Designing a minibinder for a bacterial DAHP synthase ferredoxin-like domain-containing protein

Target sequence: MLIIMKKSADESAQVHIKEYLINRNFDIHQSTGANRVIIGVIGDTEKLEPADLEAMPGVLQVIRINKEE

Starting binder sequence: SSAFKDLKKRLDELNKEIPKIKVKLKPDKKGGRSLDIDIKMSKEDAKDEKLKQKFKVKMESILKDYIDKKYGGYSDKELDILFDELLKVKDQ

Computed backbone of the complex, before any changes:
Amino acid sequence: MLIIMKKSADESAQVHIKEYLINRNFDIHQSTGANRVIIGVIGDTEKLEPADLEAMPGVLQVIRINKEE
Amino acid sequence: SSAFKDLKKRLDELNKEIPKIKVKLKPDKKGGRSLDIDIKMSKEDAKDEKLKQKFKVKMESILKDYIDKKYGGYSDKELDILFDELLKVKDQ
């Protein structure tokens, strides 16, 4: 799962979503570009509710990669 | 948006190039900010490491181009690390 942060997302918004994921036993990989942060979420992401992530401050887009149905 | 249309076009081309692995792109149910990418293959094809590696390389290229075109400002190395972890195929 990828989480793209808004340009306007401050450090507080980034910390909030990372703590949310770490508290749920996900690994994260952060890529910091010139303009915005992308957070890679590694683990059993089917347990995450995409709507809960989209509602978090500073979240612009969630990209879900589903490998089986 | 044009980035979404380009992504869809390239995934449709990938479906023709690697027909054993089906990729479906959907916007979120609300037509909102999010995307779903569904990847399906048979249990037999899931055991074919050469097939999966070919698919992974092409899918990474498509996704990197989407992120770079839409958001920009990332090095190829940063995106390679990100997608290598996200597209890692389990060997079981």
């Amino acid at each position: 799962m990828l989480i793209i942060m808004k340009k306007s997302a401050d450090e507080s918004a980034q910390v909030h979503i990372k703590e949310y994921l770490i508290n749920r036993n996900f690994d994260i990989h952060q890529s910091t570009g010139a303009n915005r942060v992308i957070i890679g979420v590694i683990g059993d992401t089917e347990k995450l509710e995409p709507a809960d992530l989209e509602a978090m401050p500073g979240v612009l887009q969630v990209i879900r990669i589903n490998k089986e149905e | 948006s044009s980035a979404f249309k380009d992504l869809k076009k390239r995934l449709d081309e990938l479906n023709k190039e690697i027909p054993k692995i089906k990729v479906k792109l959907k916007p979120d149910k609300k037509g909102g900010r999010s995307l779903d990418i569904d990847i399906k293959m048979s249990k037999e094809d899931a055991k074919d490491e050469k097939l999966k590696q070919k698919f992974k390389v092409k899918m990474e290229s498509i996704l990197k181009d989407y992120i770079d075109k839409k958001y920009g400002g990332y090095s190829d190395k940063e995106l390679d690390i990100l997608f290598d972890e996200l597209l890692k195929v389990k060997d079981q």

All structures and binding effects described here come from computer prediction, not from experiments.

1. What does Leu35Arg do in the binder's second strand? Prediction: binding is unchanged, so the starting design remains the template, the best design so far. The pose shifts, but arginine keeps leucine's backbone hydrogen bonds to target Val62 and Arg64. Such bonds between strands need no particular side chain.

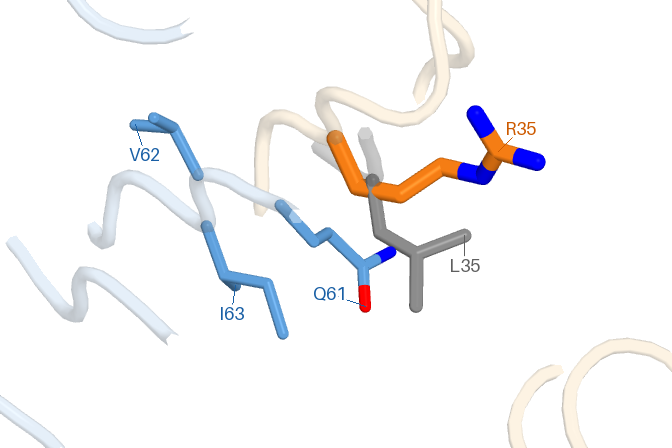
Leu35Arg near target Gln61, Val62 and Ile63, with the old side chain gray, the new one orange and target residues blue. Throughout, dashed lines are the polar contacts of just the one model drawn; the text follows the consensus of the predictions, so the two can differ.

2. How does Leu86Gln, in the binder's fourth helix, fare? Prediction: binding is improved, and this candidate becomes the template. Leucine only grazes target Met1, Leu2 and Lys67. Glutamine packs against the first two, hydrogen-bonds to the backbone of target Met1 and Val41, and bonds to Lys67 through its own backbone. Its amide probably satisfies backbone groups that leucine cannot.

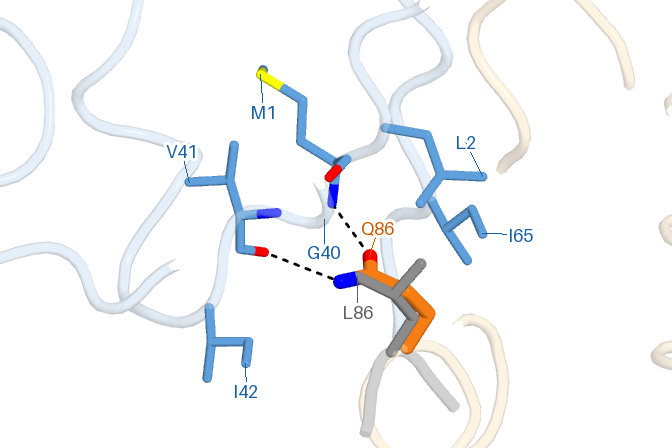
Leu86Gln among target Met1, Leu2, Gly40, Val41, Ile42 and Ile65.

3. What follows from Leu35Phe in the second strand? Prediction: the candidate underperforms in silico and is dropped. Leucine pairs with target Val62 and Arg64 and rests on Ile63. With phenylalanine the binder docks differently, pairing with target Ile28 and Gln30 and touching His29. That alternative pairing appears less favorable.

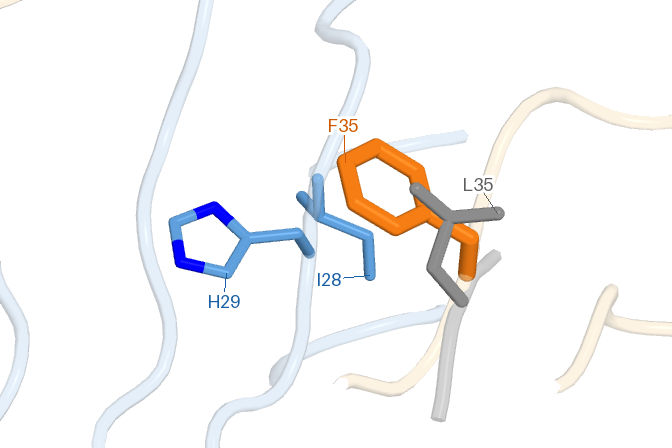
Leu35Phe near target Ile28 and His29, with the old binder laid onto the new pose.

4. Does Leu87Phe, in the fourth helix, matter? Prediction: the effect is neutral, and the template stays. Both side chains lie against target Ile65, so the ring finds no new partner. Binder Leu82 also loses its packing on target Leu2.

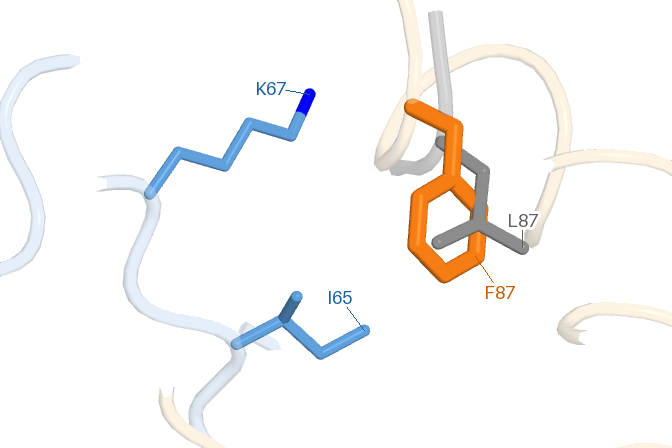
Leu87Phe beside target Ile65 and Lys67.

5. What about Leu35Trp in the second strand? Prediction: binding is sharply reduced, and the swap is discarded. Like phenylalanine, tryptophan trades target Val62, Ile63 and Arg64 for Ile28, His29 and Gln30. As the pose shifts, binder Tyr66, Gly73 and Tyr74 lose contacts too. This template seems unable to hold its original pairing with a bulky ring here.

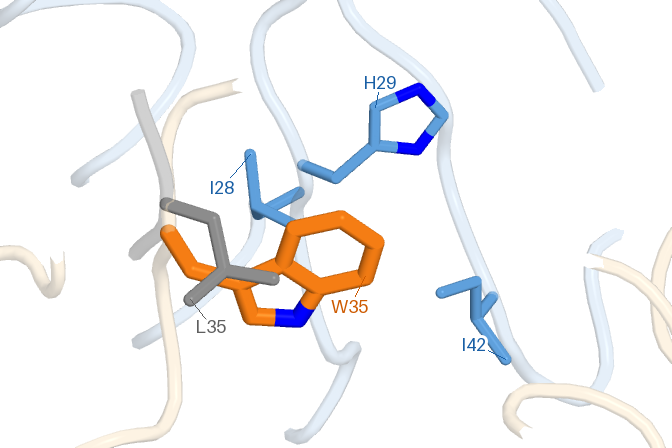
Leu35Trp near target Ile28, His29 and Ile42, with the old binder laid onto the new pose.

6. How do Ser75Pro, in a loop, and Leu82Tyr, in the fourth helix, act together? Prediction: the pair boosts binding, and both enter the template. Leucine touches target Leu2 and Ile38, whereas tyrosine spreads across Met1, Leu2, His29, Gly40, Val41 and Ile42 and hydrogen-bonds to the Met1 backbone. Position 75 has no lasting contact either way, but neighboring Asp76 gains bonds to target Ser31 and Thr32, while binder residues 35, 73 and 74 each lose a contact. Broader packing or a stiffer loop could help; neither swap can be credited alone.

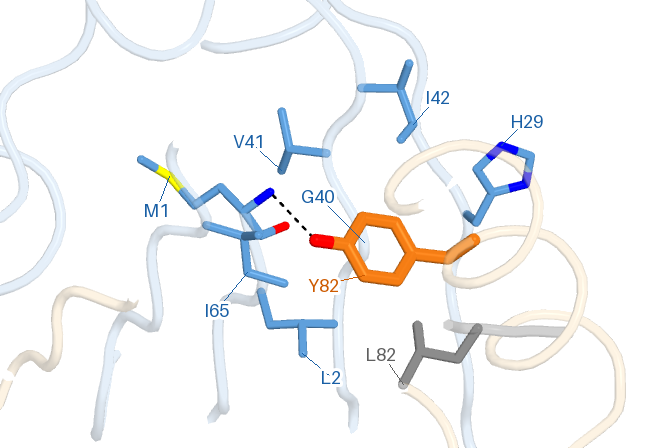
Leu82Tyr among target Met1, Leu2, His29, Gly40, Val41, Ile42 and Ile65.

7. What happens with Leu79Ala in the fourth helix? Prediction: the effect is negative, so leucine stays. It lightly brushes target Leu2, Ser31 and Ile38, of which alanine reaches only Ser31. Binder Asp76 also loses its hold on Ser31, suggesting that leucine's bulk supports the nearby interface.

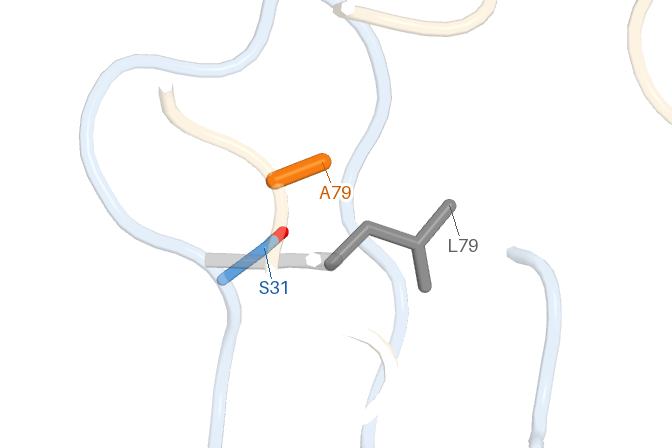
Leu79Ala near target Ser31, with the old binder laid onto the new pose.

8. What comes of combining Asp28Glu, in a loop, with Tyr82Phe? Prediction: the combination diminishes binding, and neither swap is kept. Glutamate escapes aspartate's closeness to the likewise negative target Glu54 but finds no steady partner. Phenylalanine gains target Ile65 while losing His29, Val41 and the hydrogen bond to Met1. Those losses may contribute, but the two swaps' effects cannot be separated.

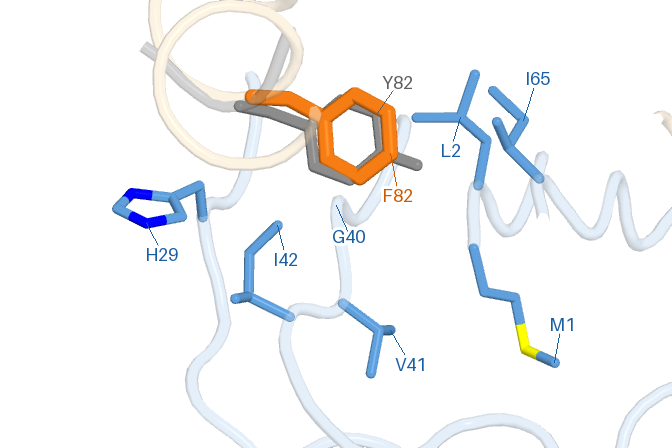
Tyr82Phe among target Met1, Leu2, His29, Gly40, Val41, Ile42 and Ile65.

9. How does Tyr71Phe, in the third helix, compare? Prediction: binding holds level, and the template keeps tyrosine. Both rings pack against target Ile4, Arg36, Leu60 and Gln61. The hydroxyl's hydrogen bond to Gln61 disappears and seems dispensable.

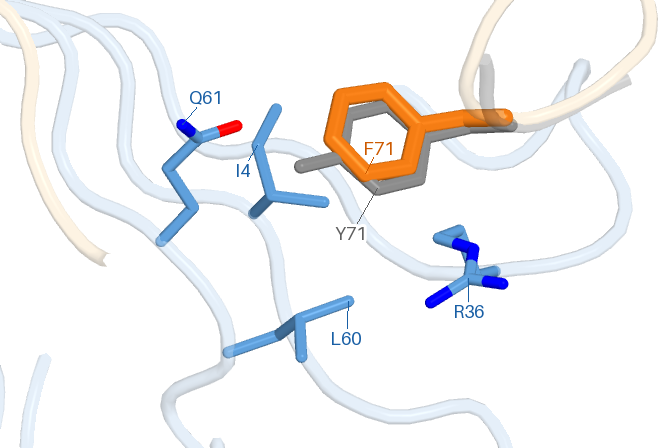
Tyr71Phe against target Ile4, Arg36, Leu60 and Gln61.

10. What do Asp76Ile, in a loop, and Glu78Asp, in the fourth helix, bring? Prediction: binding is about the same, and neither is adopted. Isoleucine replaces hydrogen bonds to target Ser31 and Thr32 with packing on Ile38. The shorter aspartate at 78 leaves target His29 and Gln30 and just grazes Ser31. New packing may offset the lost polar contacts.

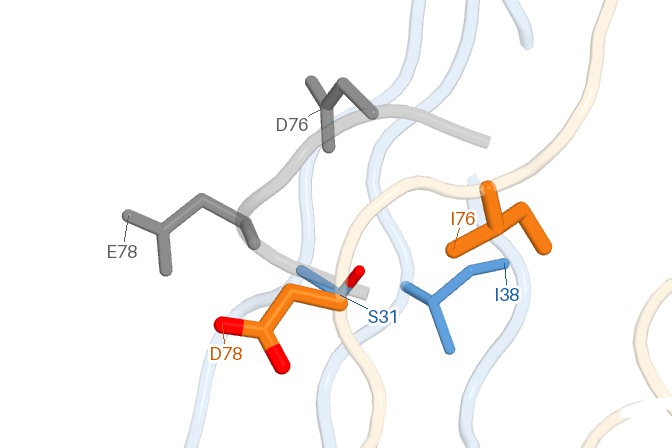
Asp76Ile and Glu78Asp near target Ser31 and Ile38, with the old binder laid onto the new pose.

11. Where does Tyr82Met lead? Prediction: the candidate matches the template in silico without replacing it. Methionine keeps packing on target Met1 and Leu2 and adds Ile65, but gives up tyrosine's other contacts, including its hydrogen bond. Neither ring nor hydroxyl therefore looks essential, perhaps because a flexible nonpolar chain can adapt to this patch.

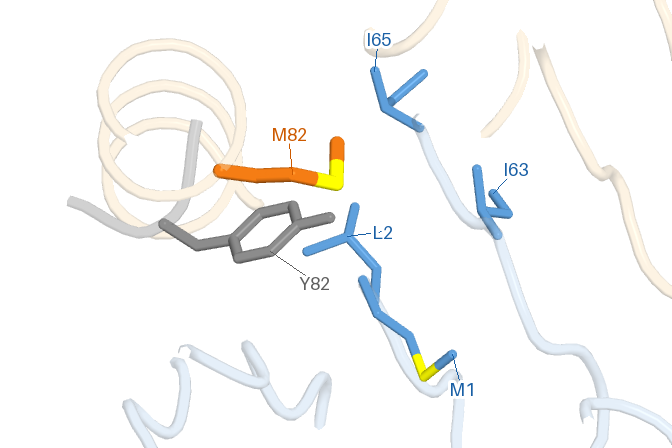
Tyr82Met near target Met1, Leu2, Ile63 and Ile65, with the old binder laid onto the new pose.

12. Does Arg10Lys, in the first helix, make a difference? Prediction: binding is unchanged, and arginine stays. Both residues are positively charged, and neither holds a steady contact with the target.

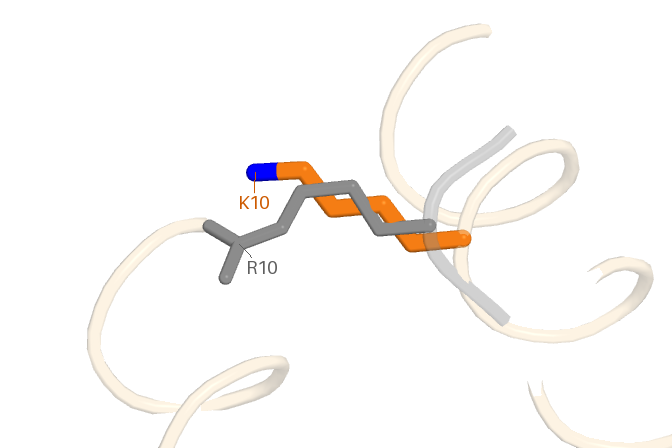
Arg10Lys, with no target residue close enough to be drawn.

13. What is the effect of Tyr71Leu in the third helix? Prediction: it is strongly negative, and the swap is rejected. Leucine still touches target Ile4, Arg36 and Leu60 and adds a backbone bond to Arg36, but loses Gln61 entirely. Binder Ser34 also loses its bond to target Glu54. Since phenylalanine is tolerated, the missing flat ring is a likelier cause than the missing hydroxyl.

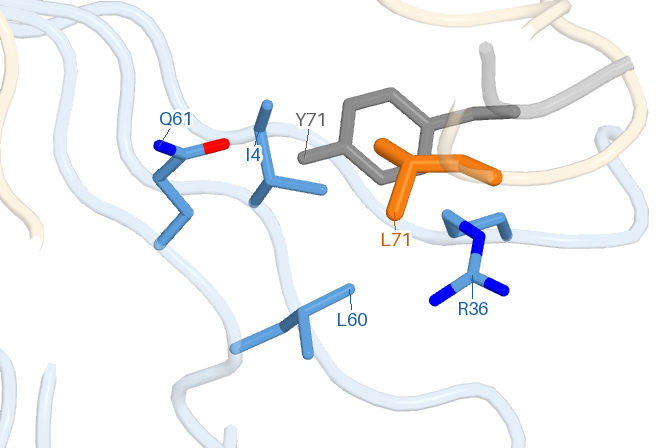
Tyr71Leu against target Ile4, Arg36, Leu60 and Gln61.

14. How does Leu87Ile perform in the fourth helix? Prediction: it makes no clear difference and is not carried forward. Leucine now only skims target Ile65 and Lys67, and isoleucine skims Lys67 alone. As with phenylalanine, little seems to depend on this position.

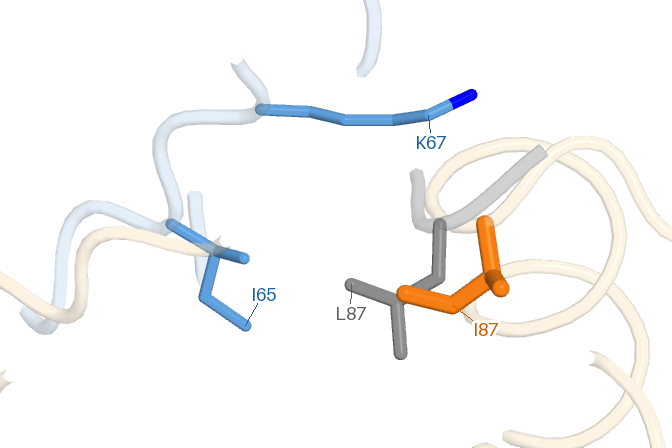
Leu87Ile beside target Ile65 and Lys67.

15. What does Glu85Ser do in the same helix? Prediction: binding is reduced, so glutamate remains. Serine still touches target Ile42 but loses the hydrogen bond to His29, probably for lack of reach. Binder Met41 and Asp76 also lose bonds to target Glu68 and Ser31, so the cost may not be purely local.

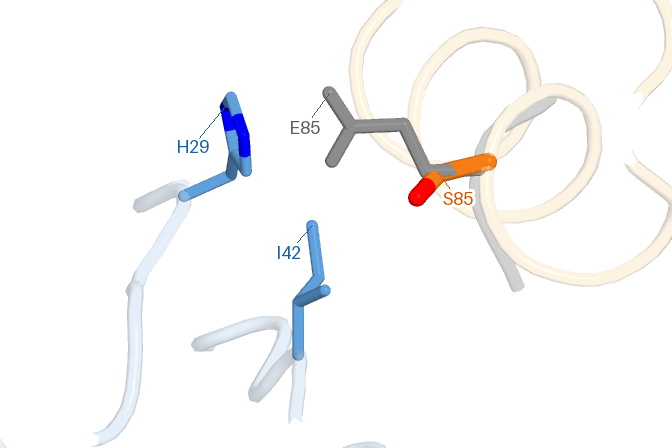
Glu85Ser near target His29 and Ile42.

16. How does Leu35Phe fare on the current template? Prediction: it outperforms in silico and is adopted. Phenylalanine keeps the backbone bonds to target Val62 and Arg64 and adds packing on Ile63, which leucine lacks in this template. Binder Asp28 also no longer sits close to target Glu54. The same swap altered the pose in candidate 3; Pro75 and Tyr82, added since, may together hold the binder in place.

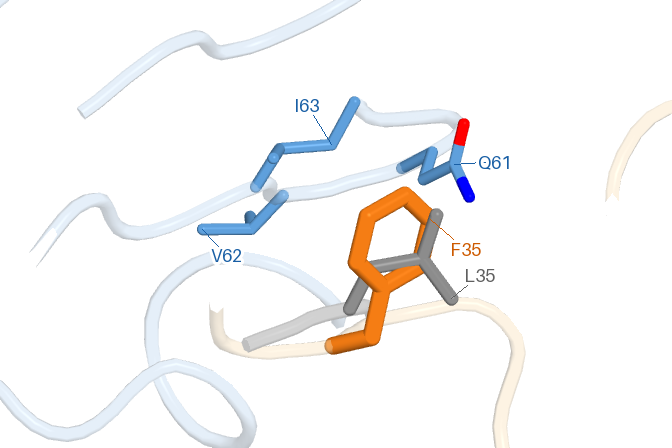
Leu35Phe near target Gln61, Val62 and Ile63.

The best design carries Leu35Phe, Ser75Pro, Leu82Tyr and Leu86Gln. It is predicted to bind far better than the starting design, with a confidently modelled interface.

Final binder sequence: SSAFKDLKKRLDELNKEIPKIKVKLKPDKKGGRSFDIDIKMSKEDAKDEKLKQKFKVKMESILKDYIDKKYGGYPDKELDIYFDEQLKVKDQ

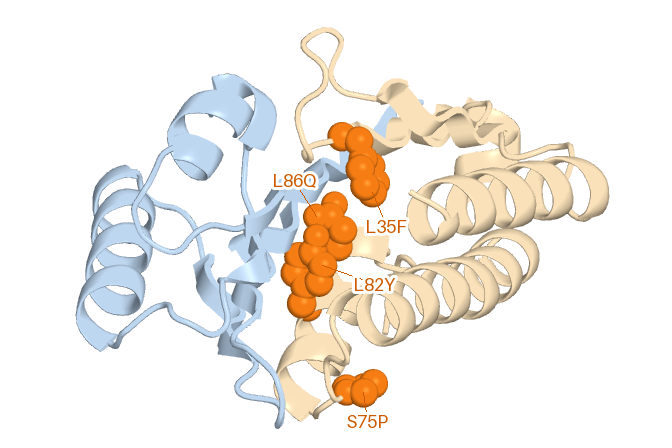
The whole final complex, with the target pale blue, the binder pale orange and side chains that differ from the start as orange spheres.

The predictions favor a binder strand, residues 35 to 41, paired through its backbone with target Val62, Arg64, Asn66 and Glu68. Binder Asp36 and Lys40 complement it with salt bridges to target Arg64 and Glu68. Phenylalanine at 35 can cover target Ile63, but apparently only when the rest of the binder supports that pose.

Along the helices, the models favor an aromatic ring at 71 against target Ile4, Arg36, Leu60 and Gln61, and tyrosine or methionine at 82 over target Met1 and Leu2. Glutamine at 86 suits the target backbone at Met1, while leucine at 79 and glutamate at 85 do better than smaller replacements. Positions 10 and 87 tolerate the swaps tried. The predictions argue against losing the ring at 71, shortening 79 or 85, and placing a bulky ring at 35 in a binder that then moves to the target's Ile28–Gln30 edge.